# Nanobody variants against a Planctomycetia carrier domain-containing protein

The target is a carrier domain-containing protein from Planctomycetia.

Target sequence: MIPSPTAPDDLAAAMPAVVDLIRSVSEKARTRIIQPETLLLEELALDSLDMVRVVMLMEDRHGVSIDLDEVADMRTAGDVARSLAREARAAA

Starting nanobody: EVQLVESGGGLVQPGRSLTLSCAASGFTVSTWNMGWYRQAPGKQRELVAAIVATIILLADSVKGRFTISRDNAKNSIYLQMNSLRPEDTALYYCAAKKGGSDERYWGQGTQVTVSS

Predicted structure:
Amino acid sequence: MIPSPTAPDDLAAAMPAVVDLIRSVSEKARTRIIQPETLLLEELALDSLDMVRVVMLMEDRHGVSIDLDEVADMRTAGDVARSLAREARAAA
Amino acid sequence: EVQLVESGGGLVQPGRSLTLSCAASGFTVSTWNMGWYRQAPGKQRELVAAIVATIILLADSVKGRFTISRDNAKNSIYLQMNSLRPEDTALYYCAAKKGGSDERYWGQGTQVTVSS
């Protein structure tokens, strides 16, 4: 079996950090249940400016870099978490 | 000067537990990326566990058996190793890296040998 690039355990490990980051840039998200499948725009009202802010906080808080091209492809909170986990492993 | 000093290695039987410690000086462990690596004879050094901010990362081979933790008061990190197997035999290194830096610092290593 070929292992996935982002293992489920890594996703779960990164999700609390992602939830915290999302809630720091969005008042609406503070009381929402956020799961990996939660849609950033449609459910959390996070637009492209908000996503740039999330990426900047990830870099500040975790010392990791997220490719701006990858940001454009992020649709769910899980997409953010997978990117954070991957870059956290590289930054370790 | 950044220093990392590992301790806690030894010879243990399969199925037993060990706790490795890494005492850091010259920086604060809570503000850097911290990890444990291991190198078995004839193999490349591999990441075992890391703490990056609040994110804990584990190698697939140790998930469910090893736990990494941080004690800010003692400026130290730990690796709790349970259900040890012969394939866990390796020299274990503490590592530290300031976020955004290319430079990783290493301790001297502590040997873990799992054998009957």
């Amino acid at each position: 079996m070929i292992p996935s690039p982002t293992a489920p355990d890594d996703l779960a490990a990164a999700m609390p950090a992602v939830v915290d980051l999302i809630r720091s840039v969005s008042e609406k998200a503070r009381t929402r249940i956020i799961q990996p499948e939660t849609l950033l725009l449609e459910e959390l009202a996070l637009d492209s400016l908000d996503m740039v802010r999330v990426v900047m906080l990830m870099e500040d808080r975790h010392g990791v870099s997220i490719d701006l091209d990858e940001v454009a492809d992020m649709r769910t909170a899980g997409d953010v978490a997978r990117s954070l986990a991957r870059e956290a492993r590289a930054a370790a | 000067e950044v220093q990392l000093v590992e301790s806690g290695g030894g010879l243990v039987q399969p199925g037993r537990s060990l706790t490795l410690s890494c005492a850091a000086s010259g920086f604060t462990v809570s503000t850097w990326n911290m990890g444990w690596y291991r190198q078995a004879p004839g193999k490349q050094r591999e990441l075992v566990a890391a703490i990056v901010a609040t994110i804990i990362l584990l190698a697939d081979s140790v998930k469910g058996r090893f736990t990494i933790s941080r004690d800010n008061a003692k400026n130290s990190i730990y690796l709790q190793m349970n259900s040890l197997r012969p394939e866990d035999t390796a020299l274990y290194y503490c590592a530290a890296k300031k976020g955004g830096s290319d430079e990783r610092y290493w301790g001297q290593g502590t040997q873990v040998t799992v054998s009957s």

All structures and binding outcomes here are computed predictions, not measurements.

## L57->S

Binder L57 (numbered sequentially along the chain) sits in CDR2 and rests against target A88 and R89. With serine there, the variant underperforms the starting design by a wide margin in silico. The model cannot place it reliably on the target, which suggests that leucine's nonpolar bulk helps seat the loop.

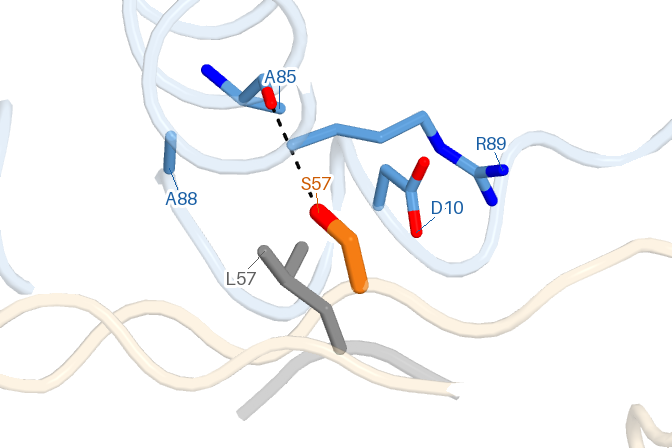
L57->S beside target A88 and R89, with the old side chain gray, the new one orange and target residues blue. Only one of the repeated predictions is pictured each time, with dashes for its possible hydrogen bonds; the discussion ignores those that don't recur across predictions.

## L58->Y

Next along CDR2, L58 hydrogen-bonds to target R89 through its backbone. Tyrosine makes the nanobody more likely to bind, by the model, and this variant becomes the incumbent. The backbone bond stays, while binder L47 gains contact with target R89 and binder L57 with target D10. The ring adds no contact of its own, so the benefit may come from how its neighbors settle.

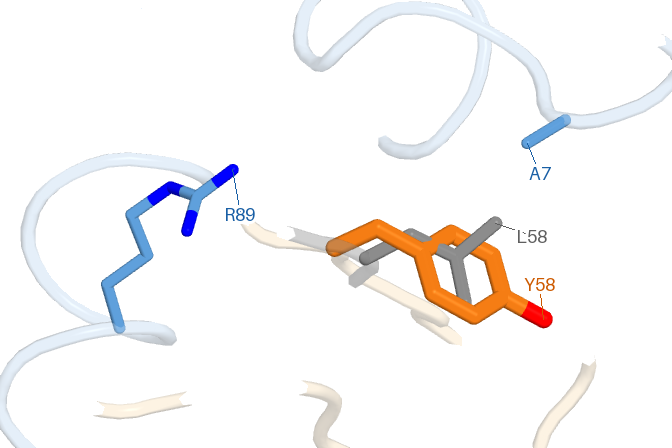
L58->Y, shown with target A7 and R89.

## L57->M

In the incumbent, binder L57 touches target D10, A88 and R89. The methionine variant underperforms in silico, so leucine stays. M57 holds A88 and R89 but loses D10. Binder N33 and L47 also lose contacts, although I55 reaches target H62. A flexible, unbranched chain probably fills this spot less snugly, despite being similarly hydrophobic.

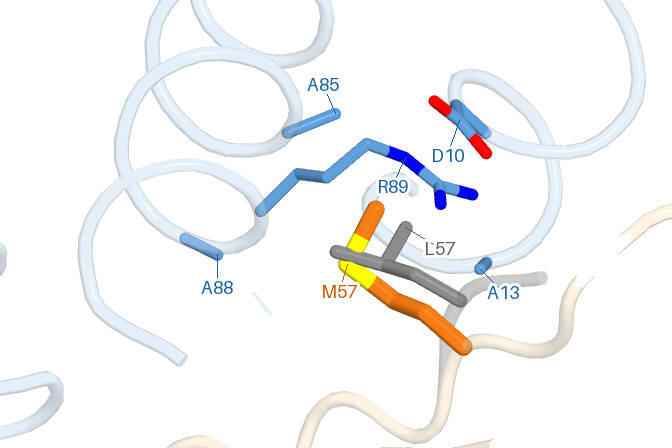
L57->M among target D10, A88 and R89.

## T54->Y

T54 in CDR2 only grazes target A17 and H62. By the model, tyrosine here leaves the nanobody less likely to bind than the incumbent. Y54 does lie against both residues and hydrogen-bonds to target D20, but binder L47 loses target R89 and binder L57 loses target D10. Accommodating the large ring may cost more than its contacts return.

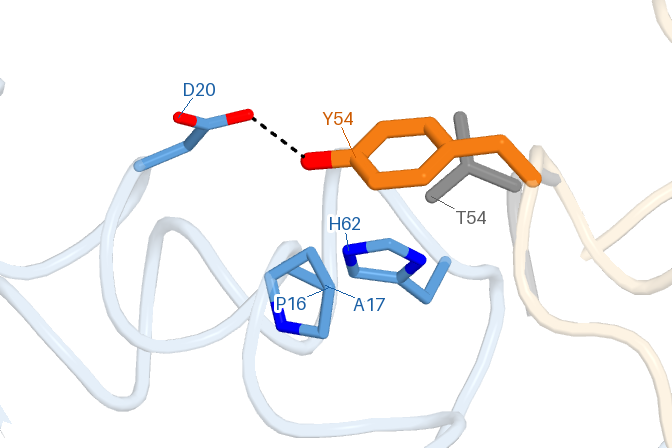
T54->Y with target A17, D20 and H62.

## A53->T

A53, also in CDR2, leans on target H62. The threonine variant outperforms the incumbent in silico, and the mutation is carried forward alongside Y58. T53 keeps the contact and adds a hydrogen bond to H62, though binder L47 slips off target R89. A small side chain with a hydroxyl plausibly suits histidine, offering a polar partner without crowding it.

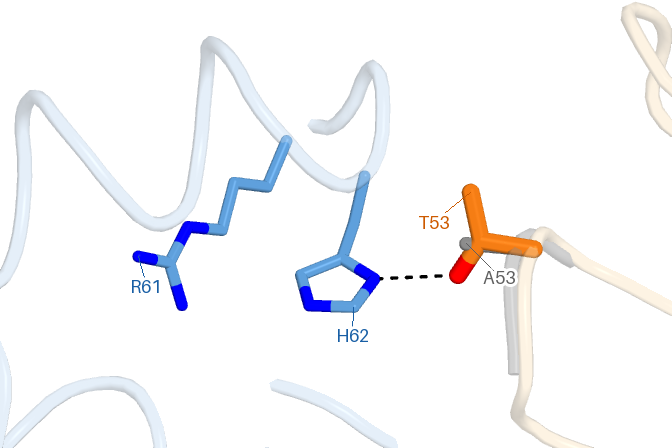
A53->T next to target R61 and H62.

## T54->Y with T53 in place

Binder T54 still makes only glancing contact with target A17 and H62, now with threonine as its neighbor. Changing it to tyrosine underperforms the new incumbent in silico. Y54 again engages both residues and bonds to target D20, while binder L47 trades target A92 for R89. The contacts do not clearly explain the drop, but on both backgrounds extra local contact fails to improve the design.

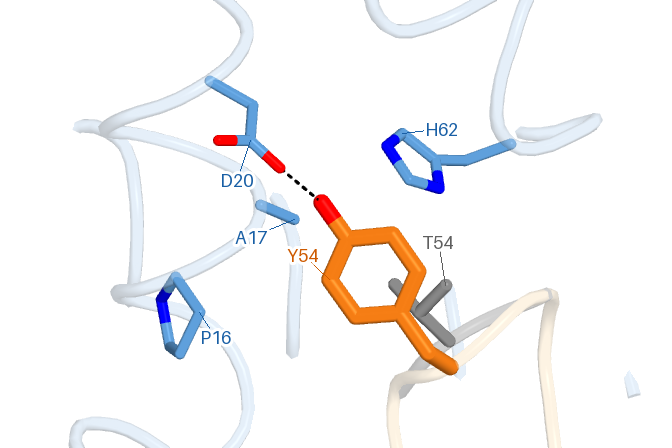
T54->Y on the T53 background, near target A17, D20 and H62.

## R104->S

R104 in CDR3 hydrogen-bonds to the backbone of target A90 and A92, at the end of the target chain. A serine here is far less likely to support binding, by the model, and the incumbent stands. S104 makes no lasting contact with the target, and binder N33 and L47 lose their packing against the terminal alanines. Serine is presumably too short to span the gap that arginine crosses.

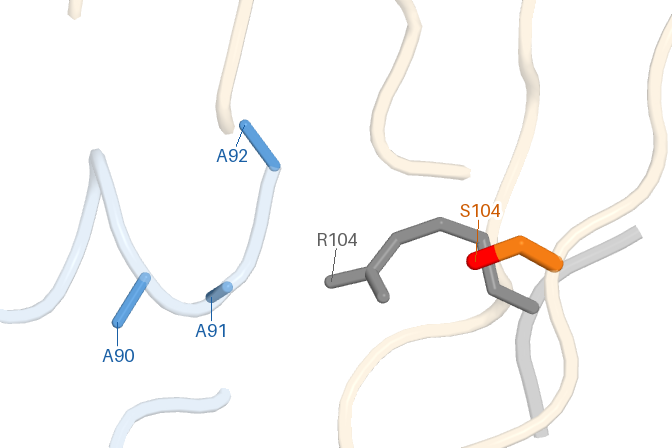
R104->S facing target A90, A91 and A92.

## R104->G

Glycine removes the same CDR3 side chain, the one bonded to target A90 and A92, altogether. In silico, this variant badly underperforms the incumbent. G104 has no stable hold on the target, and binder N33 and L47 lose the same packing as before. Binder K97 picks up a bond to the backbone of target A91 and binder I55 meets target A88, but these apparently cannot replace arginine's grip.

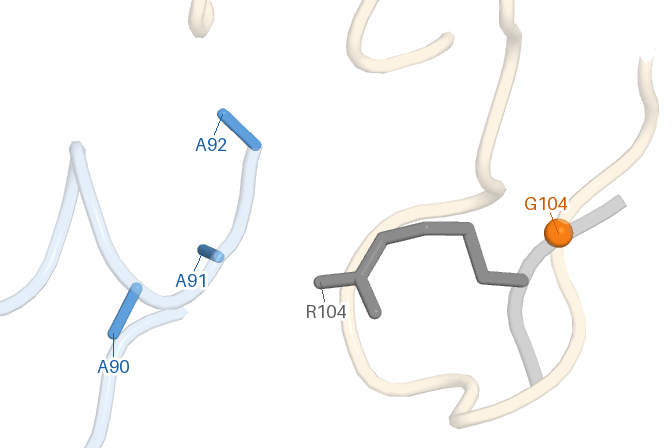
R104->G alongside target A90 through A92.

## G100->P

G100 in CDR3 just brushes target G63. The model rates the proline variant less likely to bind than the incumbent. P100 sits against target G63 and V64, and binder L47 regains target R89, yet binder N33 and L47 both lose packing with target A92. Proline's restricted backbone may bend CDR3 in a way that loosens the fit around the target's end.

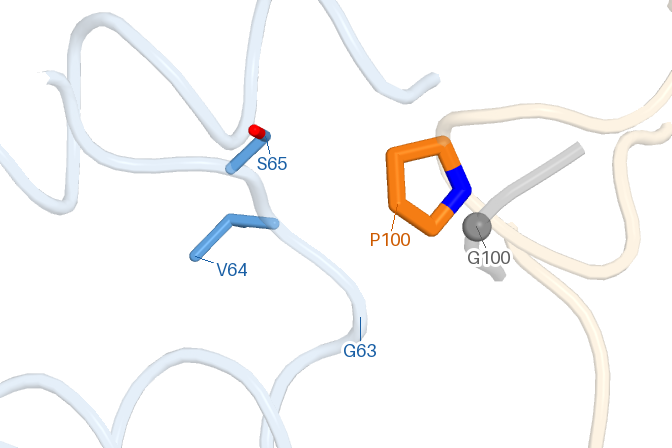
G100->P by target G63, V64 and S65.

## L57->V

Valine shortens binder L57, which spans target D10, A88 and R89, by one carbon. The variant underperforms the incumbent heavily in silico. V57 retains only R89, and although binder I55 picks up target A88, binder R104 loses its bond to target A90. Hydrophobicity alone seems insufficient here without leucine's reach.

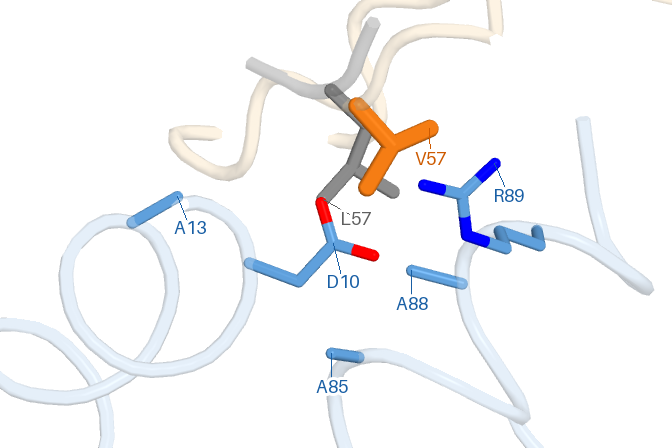
L57->V with target D10, A88 and R89 around it.

## L57->T

Threonine puts a valine-sized side chain with a hydroxyl where binder L57 meets target D10, A88 and R89. Binding becomes much less likely than for the incumbent, by the model. No dependable docked arrangement emerges, so there are no new contacts to read. A residue both shorter and more polar probably cannot supply leucine's packing.

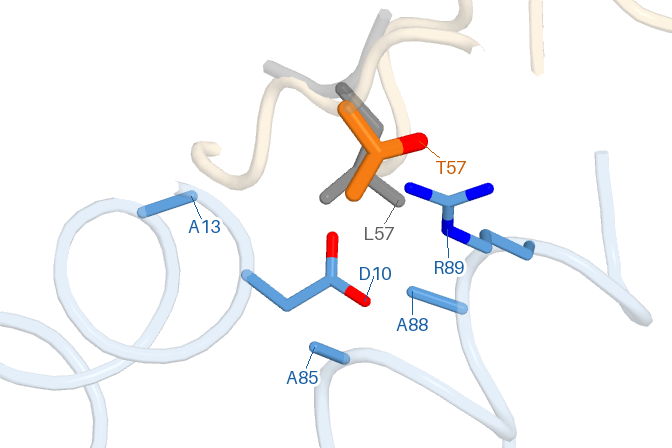
L57->T near target D10, A85, A88 and R89.

## T53->L

The incumbent's T53 both touches and hydrogen-bonds to target H62. Leucine at this CDR2 position underperforms sharply in silico, so threonine remains. L53 contacts target R61 and H62 but cannot make the side-chain hydrogen bond. Binder N33 also loses packing with target A91 and A92, and binder R104 its bond to target A90. Alanine lacked the hydroxyl too, so excess bulk is probably part of the problem.

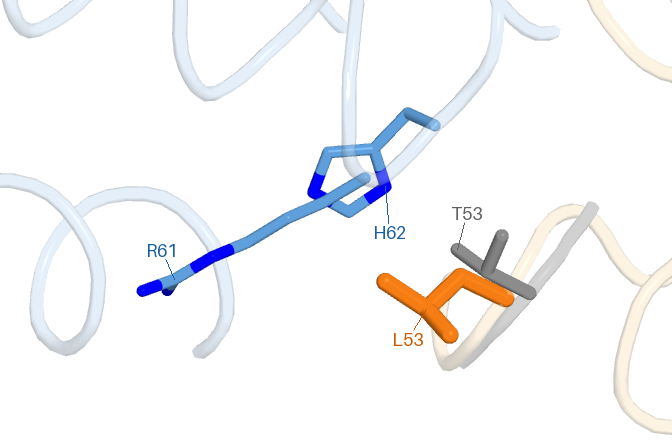
T53->L against target R61 and H62.

## G99->L

G99 in CDR3 makes only faint contact with target G63. With leucine, the variant outperforms the incumbent in silico and replaces it, keeping T53 and Y58. L99 lies across target H62 and G63, and binder K97 gains a bond to the backbone of target A91. These gains seem to outweigh the loss of binder N33's packing with target A91 and A92 and of binder R104's bond to target A90. Leucine likely covers surface that glycine left open.

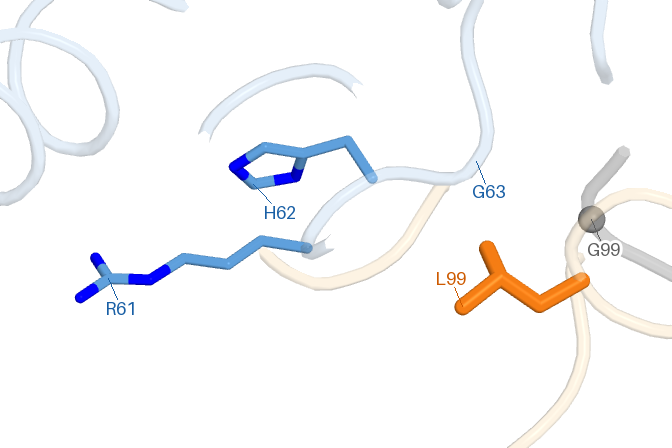
G99->L beside target R61, H62 and G63.

## V52->I

V52 in CDR2 nestles against target A88 and A92, and isoleucine adds a single carbon. By the model, the result is far less likely to bind than the incumbent. I52 touches the same two alanines, but binder N33 loses its hydrogen bond to the backbone of target A91. The space may be so tight that even this conservative mutation pushes the target's end out of position.

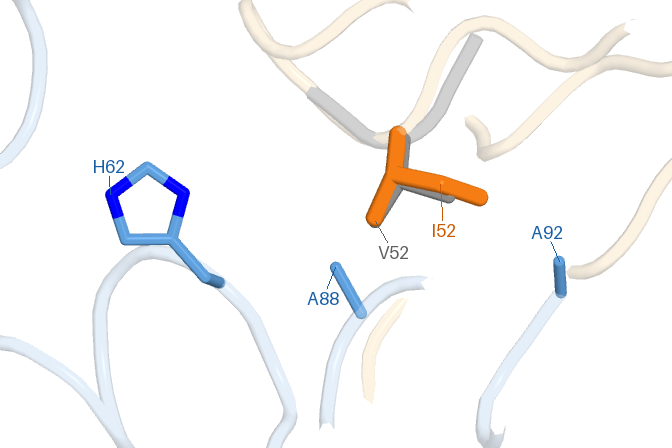
V52->I with target H62, A88 and A92.

## R104->Y

In the current incumbent, binder R104 bonds to the backbone of target A92. The tyrosine variant underperforms in silico and is not kept. Y104 preserves that bond, while binder N33 loses its own to target A91. A long hydrogen-bond donor appears to substitute in part, which would explain a milder drop than with serine or glycine. Arginine's flexibility or positive charge may supply the rest.

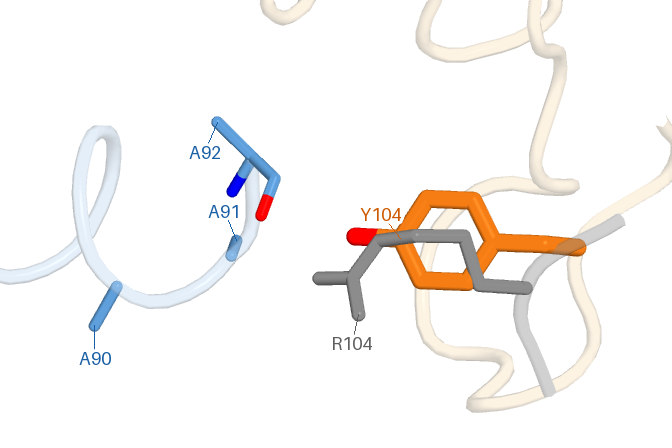
R104->Y near target A90, A91 and A92.

## L57->D

Aspartate branches much like leucine but brings a negative charge to the spot where binder L57 contacts target D10, A88 and R89. The model finds this variant much less likely to bind than the incumbent, and gives it no trustworthy placement. Although pairing with R89 is conceivable, aspartate probably sacrifices nonpolar packing and may also be repelled by D10.

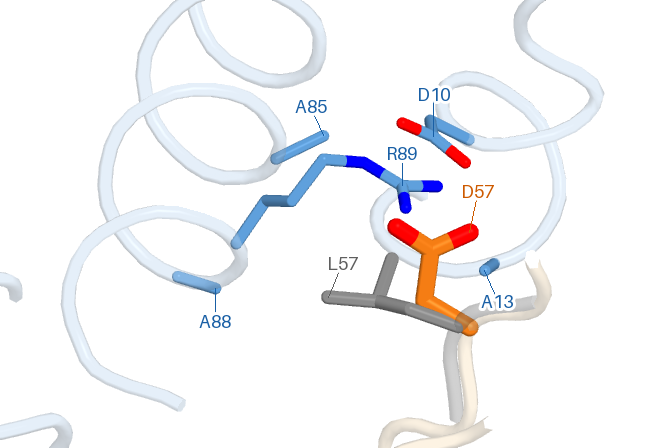
L57->D laid onto the incumbent's pose, with target D10, A88 and R89.

## A53->T/L58->Y/G99->L

The best design of the series carries these three mutations. It far outperforms the starting nanobody in silico, and its interface is predicted with confidence.

Final nanobody: EVQLVESGGGLVQPGRSLTLSCAASGFTVSTWNMGWYRQAPGKQRELVAAIVTTIILYADSVKGRFTISRDNAKNSIYLQMNSLRPEDTALYYCAAKKLGSDERYWGQGTQVTVSS

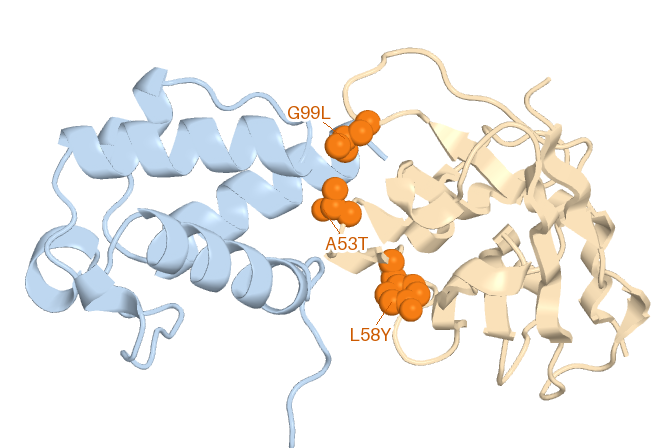
The whole final complex, with the target pale blue, the binder pale orange and the side chains from A53->T/L58->Y/G99->L as orange spheres.

## What this target wants from a binder

The predictions favor closely sized nonpolar side chains in CDR2: L57 against target D10, A88 and R89, V52 against target A88 and A92, and I55 against target A13 and L84. Tyrosine is preferred to leucine at binder position 58, though its bond to target R89 uses the backbone. Around target H62 and G63, the model favors a small hydrogen-bonding threonine at binder position 53 and a leucine at 99.

The target's terminal alanines offer backbone groups for hydrogen bonding. Binder N33 and K97 engage target A91, while framework Y37 and CDR3 R104 engage target A92. Position 104 appears to need a long donor, with arginine the best of those tried.

On the binder, the predictions argue against shorter, polar or charged residues at 57, and less strongly against methionine there. They also disfavor isoleucine at 52, leucine at 53, tyrosine at 54, proline at 100 and small residues at 104. Added bulk often makes new local contacts, but it seems to pay only when the rest of the interface can accommodate it.